Side-chain swaps in a minibinder against the fumarate reductase flavoprotein subunit

The starting design is a 93-residue minibinder that lays its third and fourth helices against several loops and the start of a helix on its target, the fumarate reductase flavoprotein subunit from Enterobacterales. All structures and binding outcomes described here are computed predictions, and none comes from an experiment.

The target sequence, which may be one domain of the protein, is: MKKNSIKLLACLLLIAGTAVAEDAGQFKAGTYSATGQGIGGDVTVTLDIDDKGVVQKATIDAPNETPEVGGDAAKELAKTMTEKKTINVDGVSGATMTSGAVHEASQAAYAQAKAK

The starting binder is: SFESLFERLKKLAEKAKKERLSKEEMEEIIRLTKELAKLDPEFSGQFLAVAIEAQRAIDEKDPKEKDKRYEKFRNITINLAEFVQRDLEAKNQ

Here is the predicted structure of the unmutated complex.
Amino acid sequence: MKKNSIKLLACLLLIAGTAVAEDAGQFKAGTYSATGQGIGGDVTVTLDIDDKGVVQKATIDAPNETPEVGGDAAKELAKTMTEKKTINVDGVSGATMTSGAVHEASQAAYAQAKAK
Amino acid sequence: SFESLFERLKKLAEKAKKERLSKEEMEEIIRLTKELAKLDPEFSGQFLAVAIEAQRAIDEKDPKEKDKRYEKFRNITINLAEFVQRDLEAKNQ
């Protein structure tokens, strides 16, 4: 039931159905983590998400990736996600497997904010 | 060609699943992955990551650290070969 309420009544009853706050698509502010698999092993993304679904901070821990390749890519992706306030960022050229792991983990972590 | 170089890499990656590679086999992987990196911009850094980790494992003098570096090299070589193979198959459908 949506907004229909002022005059809800009309005849019927207001009943409990005034404009109900819907939580479909709502986010619970918090810090959420998930893990994806890079070329060397686990890549963990941690997102600080507010109650509007905005990414306030992203950090990425990729200890098993080669530092100069996947390690640097993970740092760049975390910086870009934080600056743009979203997980929807392009992968790093030449680091496709690390970027894929970051994307996988980011999606999983972001989904936790919606699951309440 | 990319295909012939990658086929040689895959054979070495399959061997690495079953037994420890020799120094000469690791040096061959370094040569193959450096050439493959020139031919494939999409995976170039990941091919170079294998070359880097192989050389680090060859150069490590402490036996316990050498075994850890070897396992990292082995793991990423196997994972890269399998991922690139699946990517090639998906593009050829």

From helix 3 of the binder, G45 and Q46 form backbone hydrogen bonds with target G94, and Q46 rests against target I39, A95 and M97. Just before this helix, binder E42 and F43 meet target T96. Further along, binder A49, I52 and E53 gather around target T66, and binder R56 forms a salt bridge with target E68. From helix 4, N75, I76, N79 and L80 face target I39 and G40, while F83 lies on target M97. Each step makes one or more swaps in the best design so far, called the baseline.

The first step combines A49S and I76M, and computed binding goes up. The longer, flexible methionine keeps isoleucine's contact with target I39 and also reaches G40, whereas serine only grazes target T66 and V69, where alanine sat more closely. Binder K72 also settles against target N64. Better coverage of the target loop is a plausible cause, though neither swap is tested alone. Both enter the baseline.

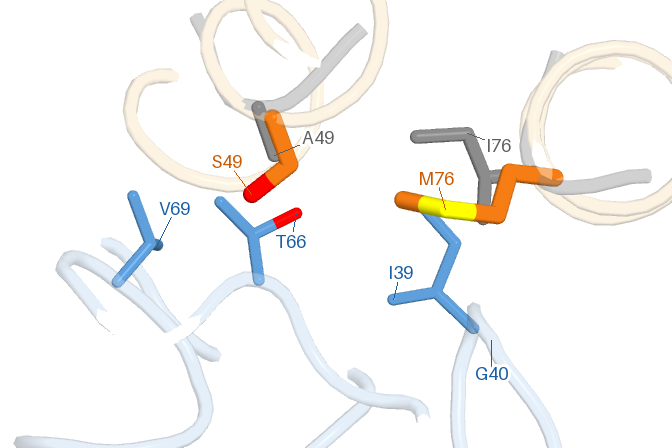
I76M and A49S near target I39, G40, T66 and V69, with old side chains in gray, new ones in orange and target residues in blue. Each close-up shows one of several predicted models, with close polar atoms joined by dashes; some don't hold up in repeat predictions, and the text doesn't count them.

With K72F, in helix 4, the design ranks lower. Lysine lies against target N64 and hydrogen-bonds to its backbone. Phenylalanine spreads over target G40, N64 and E65 but cannot make that bond, which suggests that a wider nonpolar contact is poor compensation on this polar stretch. K72 stays.

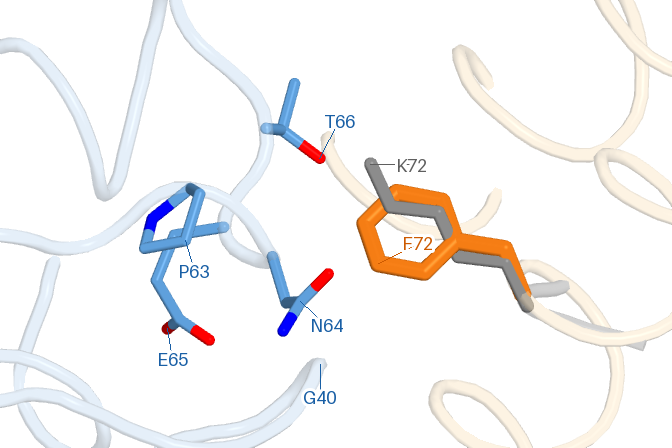
K72F beside target G40, N64 and E65.

Swapping in E42D and N79D together sends computed binding sharply down. In the baseline, binder E42 has a backbone hydrogen bond with target T96, and binder N79 bonds to the backbone of target I39. The variant cannot be placed reliably, so its contacts are unknown. Aspartate lacks asparagine's hydrogen-bond donor, which may matter at position 79, but either swap could be responsible and both are dropped.

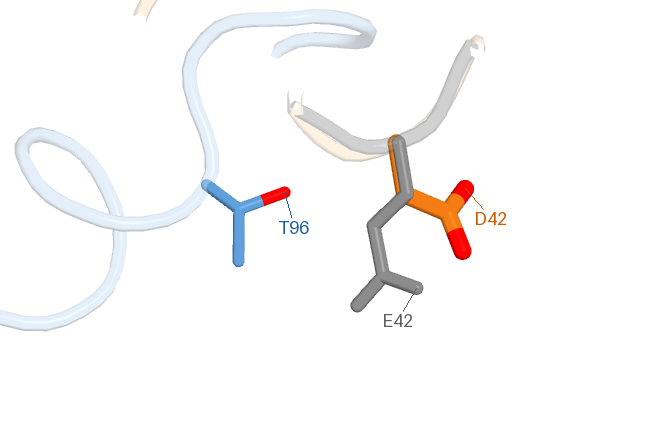
E42D next to target T96.

The pair G45F and Q46W ranks far lower and is discarded. Both original residues bond backbone to backbone with target G94, an arrangement that brings the chains very close. No dependable pose emerges for the variant. One likely reading is that so close an approach leaves too little room for one or both aromatic rings.

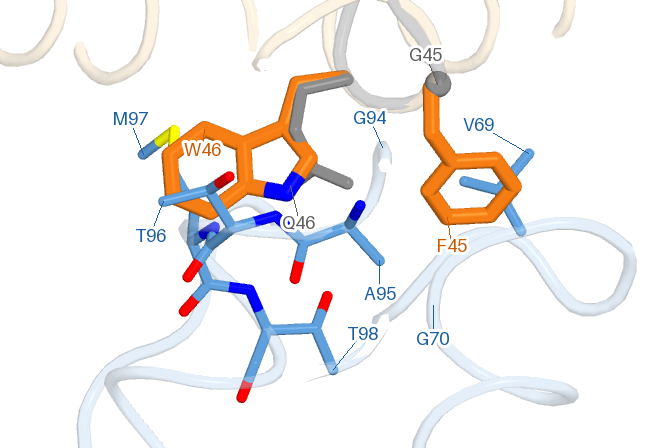
G45F and Q46W, laid onto the earlier design's pose, with target V69, G70 and G94 through T98.

K72Y comes next, and computed binding falls a long way. Lysine's hydrogen bond and packing at target N64 give way to an uncertain placement of the whole binder. Both aromatic swaps thus fare worse than the slender, charged lysine, which is retained, although the contacts do not explain why tyrosine costs more than phenylalanine.

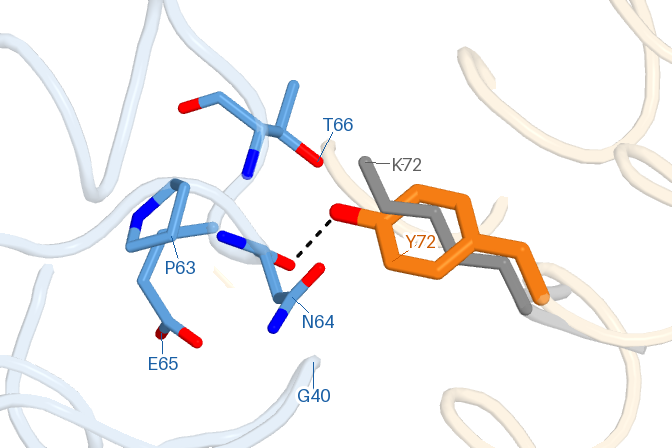
K72Y with target G40 and P63 through T66.

The step carrying N79K and F83Y, both in helix 4, ranks higher. At position 79, asparagine's hydrogen bond to the backbone of target I39 is exchanged for packing against that residue, a role suited to lysine's long hydrocarbon stem. Tyrosine rests on target M97 just as phenylalanine did. The gain cannot be divided between the swaps, and both are carried forward.

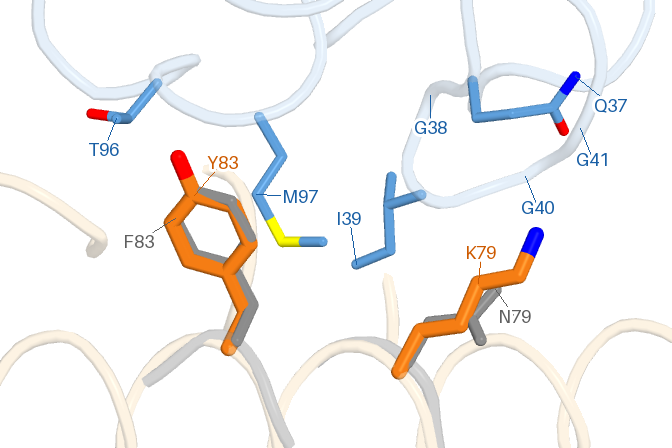
N79K and F83Y facing target Q37 through G41, T96 and M97.

S44P with E53F brings a large drop in computed binding. Binder S44 only brushes target G94, while binder E53 hydrogen-bonds to target T66, and the variant has no trustworthy pose to compare. Phenylalanine cannot supply that bond, and proline may distort the backbone beside binder G45. Either could account for the loss, and neither is kept.

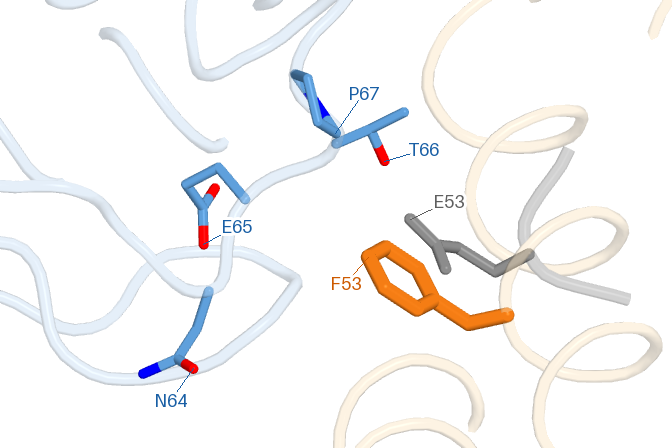
E53F alongside target N64, E65, T66 and P67.

On its own, S49L ranks far below the baseline. Serine by now sits against target T66, but with leucine the binder finds no well-defined position. Since alanine and serine are both accommodated, the space between helix 3 and this target loop is probably too tight for a bulky, branched side chain. Serine remains.

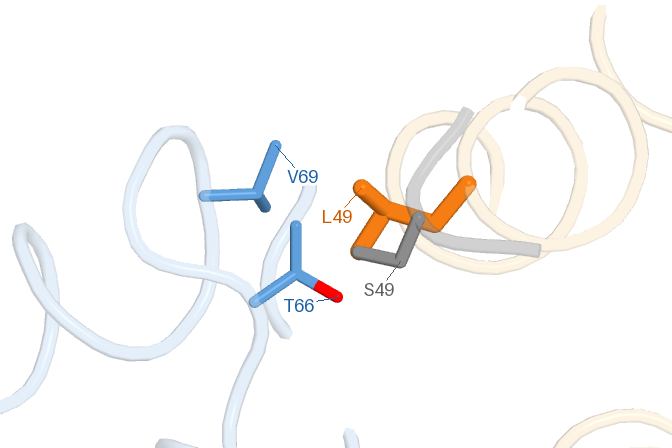
S49L opposite target T66 and V69.

When R56E and L80M are made together, computed binding goes down steeply. The salt bridge to target E68 disappears, and the new glutamate makes no lasting contact. Methionine touches target I39 as leucine did, but binder Q46 loses its backbone bond to target G94. Repulsion between the glutamates may shift helix 3, although an effect of L80M cannot be excluded. The baseline stands.

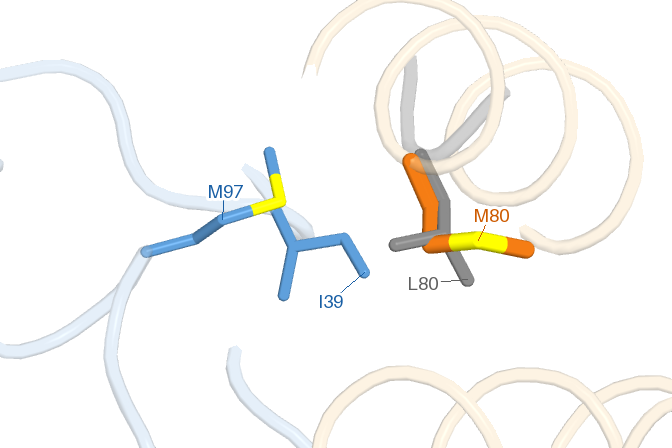
L80M with target I39 and M97.

The single swap Q46D ranks far higher and becomes the new baseline. Aspartate keeps the backbone bond to target G94 and the packing against A95 and M97, gives up contact with I39, and adds hydrogen bonds to the backbone of T96 and M97. These target residues begin a helix, where exposed backbone NH groups typically welcome a short, negatively charged side chain, so the gain probably comes from capping that helix. Meanwhile binder L80 gains contact with target M97, and binder S49 eases away from target T66.

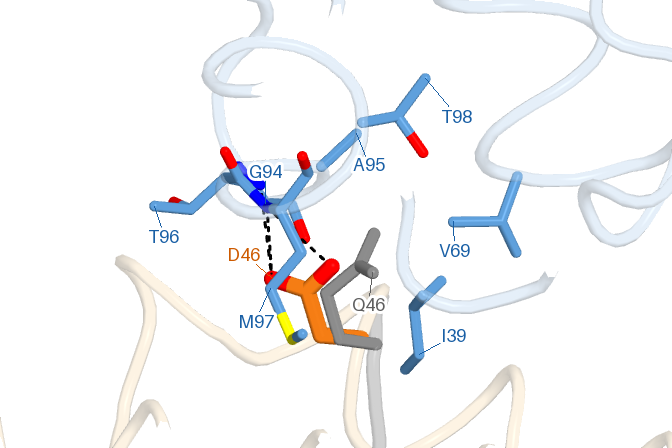
Q46D among target I39, V69 and G94 through T98.

F43S together with D46N lowers computed binding. Asparagine preserves the bonds to the target backbone at G94, T96 and M97 and adds another to T96, but serine hardly reaches T96, which phenylalanine covered. Binder E42 moves from target T96 to G94, binder Y83 bonds to target T96, and binder L80 leaves target M97. The new bonds apparently fail to offset the lost charge, the lost packing or both, and the pair is set aside.

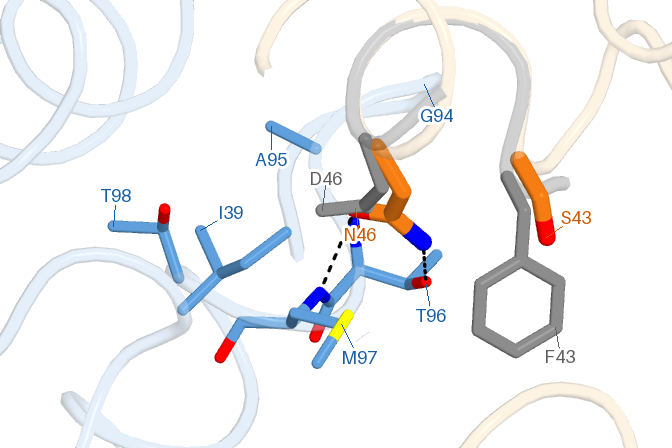
D46N and F43S near target I39 and G94 through T98.

After V50N and K79Y, the ranking is essentially unchanged. In the current baseline, lysine lies on target I39 and bonds to the backbone of G38. Tyrosine trades that bond for a broader footprint over target Q37, G38, I39 and M97. Binder position 50 loses a marginal contact with target I39, binder F43 gains target M97, and binder M76 loses target G40. These changes may cancel out, and neither swap is adopted.

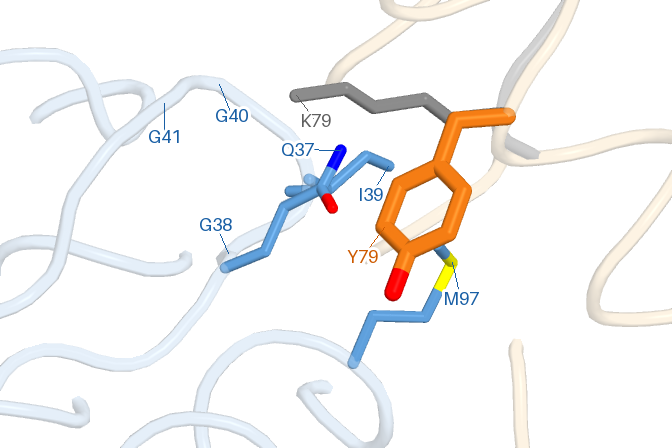
K79Y beside target Q37 through G41 and M97.

Computed binding drops heavily with D46Q and M76W, and both are rejected. The variant lacks a reliable pose. Returning to glutamine presumably forfeits aspartate's bonds to the backbone of target T96 and M97. However, earlier designs with glutamine were placed on the target, so tryptophan may also crowd target I39 and G40, where methionine fitted.

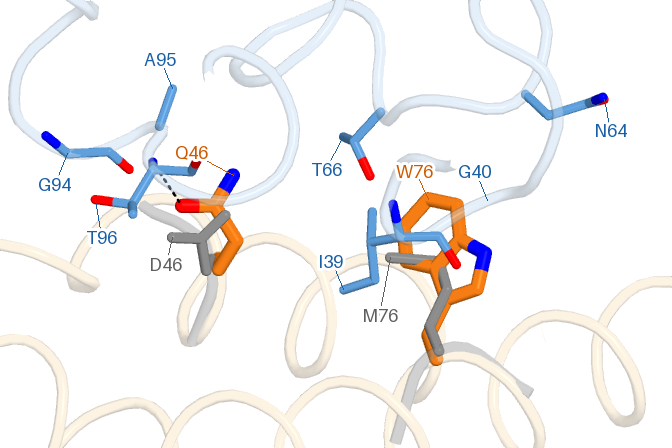
D46Q and M76W with target I39, G40, G94, A95 and T96.

R56A leaves computed binding about level, so the baseline keeps arginine. Alanine loses the salt bridge to target E68 and makes no stable contact in its place. The bridge therefore seems to contribute little, and its loss alone is unlikely to explain the earlier fall with R56E and L80M.

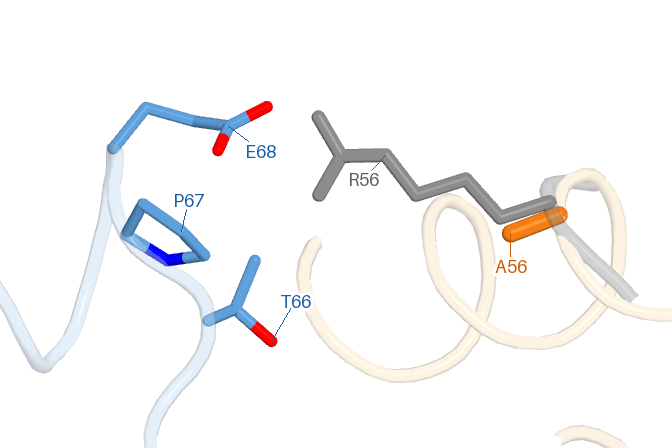
R56A across from target T66, P67 and E68.

The design with S44Y ranks about the same as the baseline and does not replace it. Where serine skims target G94, tyrosine lies against S93 and G94 and hydrogen-bonds to the S93 backbone. The contacts do not explain why these additions bring no benefit.

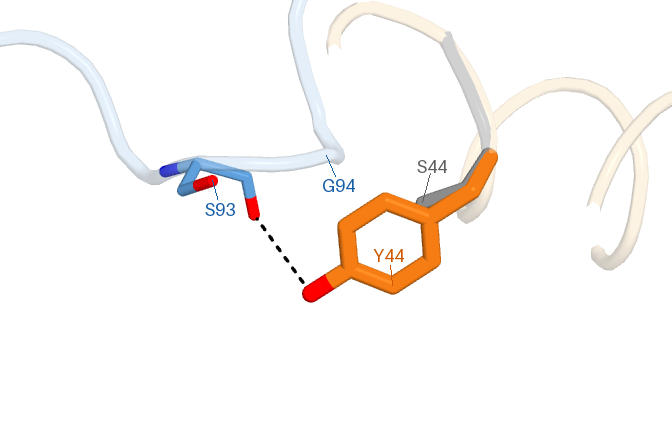
S44Y next to target S93 and G94.

Y83A makes little difference to computed binding and is not retained. Alanine still touches target M97, and binder F43 now reaches that methionine too, perhaps making up for the missing ring.

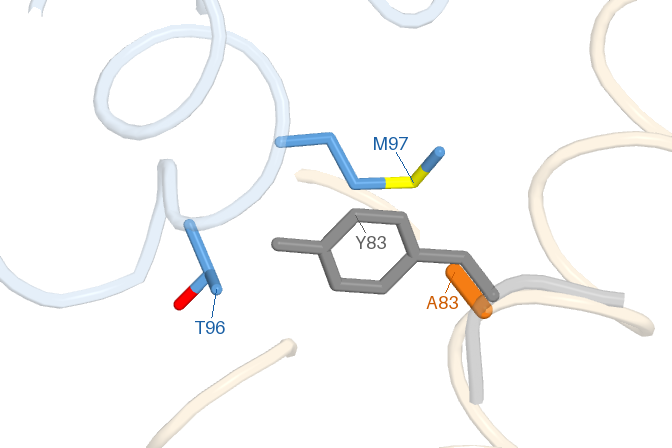
Y83A by target T96 and M97.

With R56H and Y83R, the ranking holds steady and the baseline is unaltered. Histidine gives up the salt bridge to target E68, consistent with that pairing being dispensable. Arginine takes over tyrosine's contact with target M97, presumably through its hydrocarbon stem.

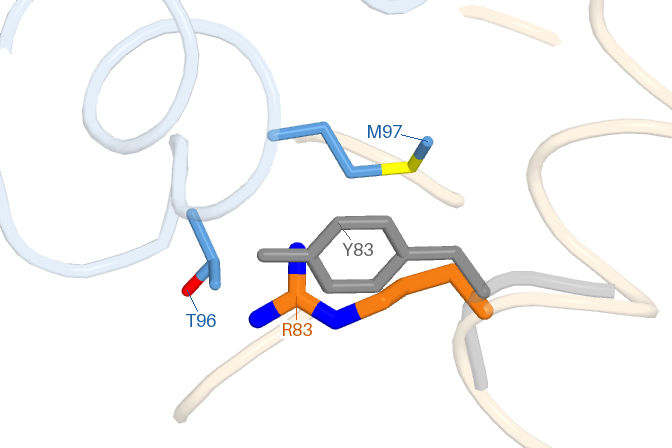
Y83R facing target T96 and M97.

Y83T yields no appreciable change in computed binding, and tyrosine stays. The small, branched threonine meets target M97 as the ring did, reinforcing the inference that this contact depends little on side-chain size or shape.

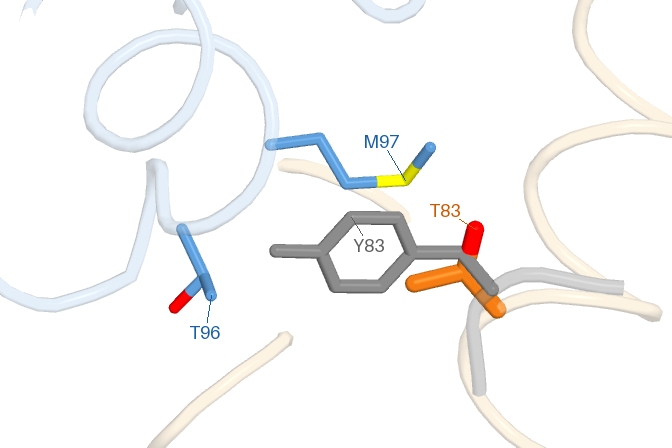
Y83T alongside target T96 and M97.

The best design overall carries Q46D, A49S, I76M, N79K and F83Y. It ranks far higher than the starting design, and its interface is predicted with confidence.

Its sequence is: SFESLFERLKKLAEKAKKERLSKEEMEEIIRLTKELAKLDPEFSGDFLSVAIEAQRAIDEKDPKEKDKRYEKFRNMTIKLAEYVQRDLEAKNQ

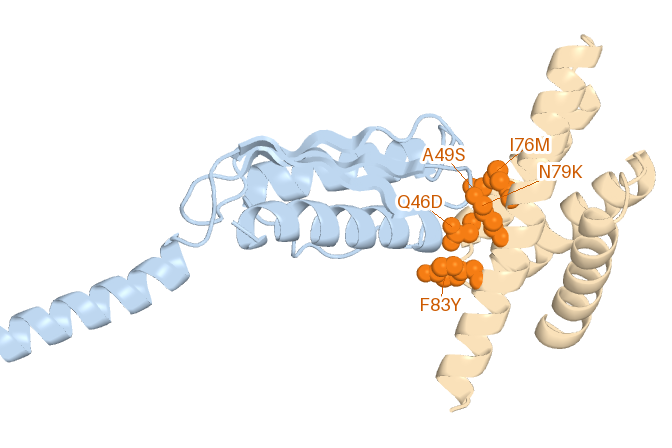
The final complex, with the target in pale blue, the binder in pale orange and the side chains that differ from the start as orange spheres.

Against this target, the predictions favor above all an aspartate at binder position 46, accepting hydrogen bonds from the backbone of target T96 and M97 while the backbone of binder positions 45 and 46 pairs with target G94. It is the only improvement traced to a single swap. Around it, the favored design covers target T96 with F43, target I39 and G40 with M76, and target M97 with L80, and either lysine or tyrosine at binder position 79 can lie on target I39. The evidence for these residues, and for keeping binder E42 at target T96 and binder E53 at target T66, comes from paired swaps. Single swaps support a small residue at binder position 49 and a lysine at 72 that can bond to the backbone of target N64.

The predictions disfavor leucine at binder position 49 and aromatic rings at 72. With less certainty about the individual cause, they also disfavor rings at 45, 46, 53 and 76, proline at 44, and acidic residues at 56 and 79. Binder position 83 accepts varied side chains, the salt bridge to target E68 appears optional, and extra contact with target S93 adds no clear computed benefit.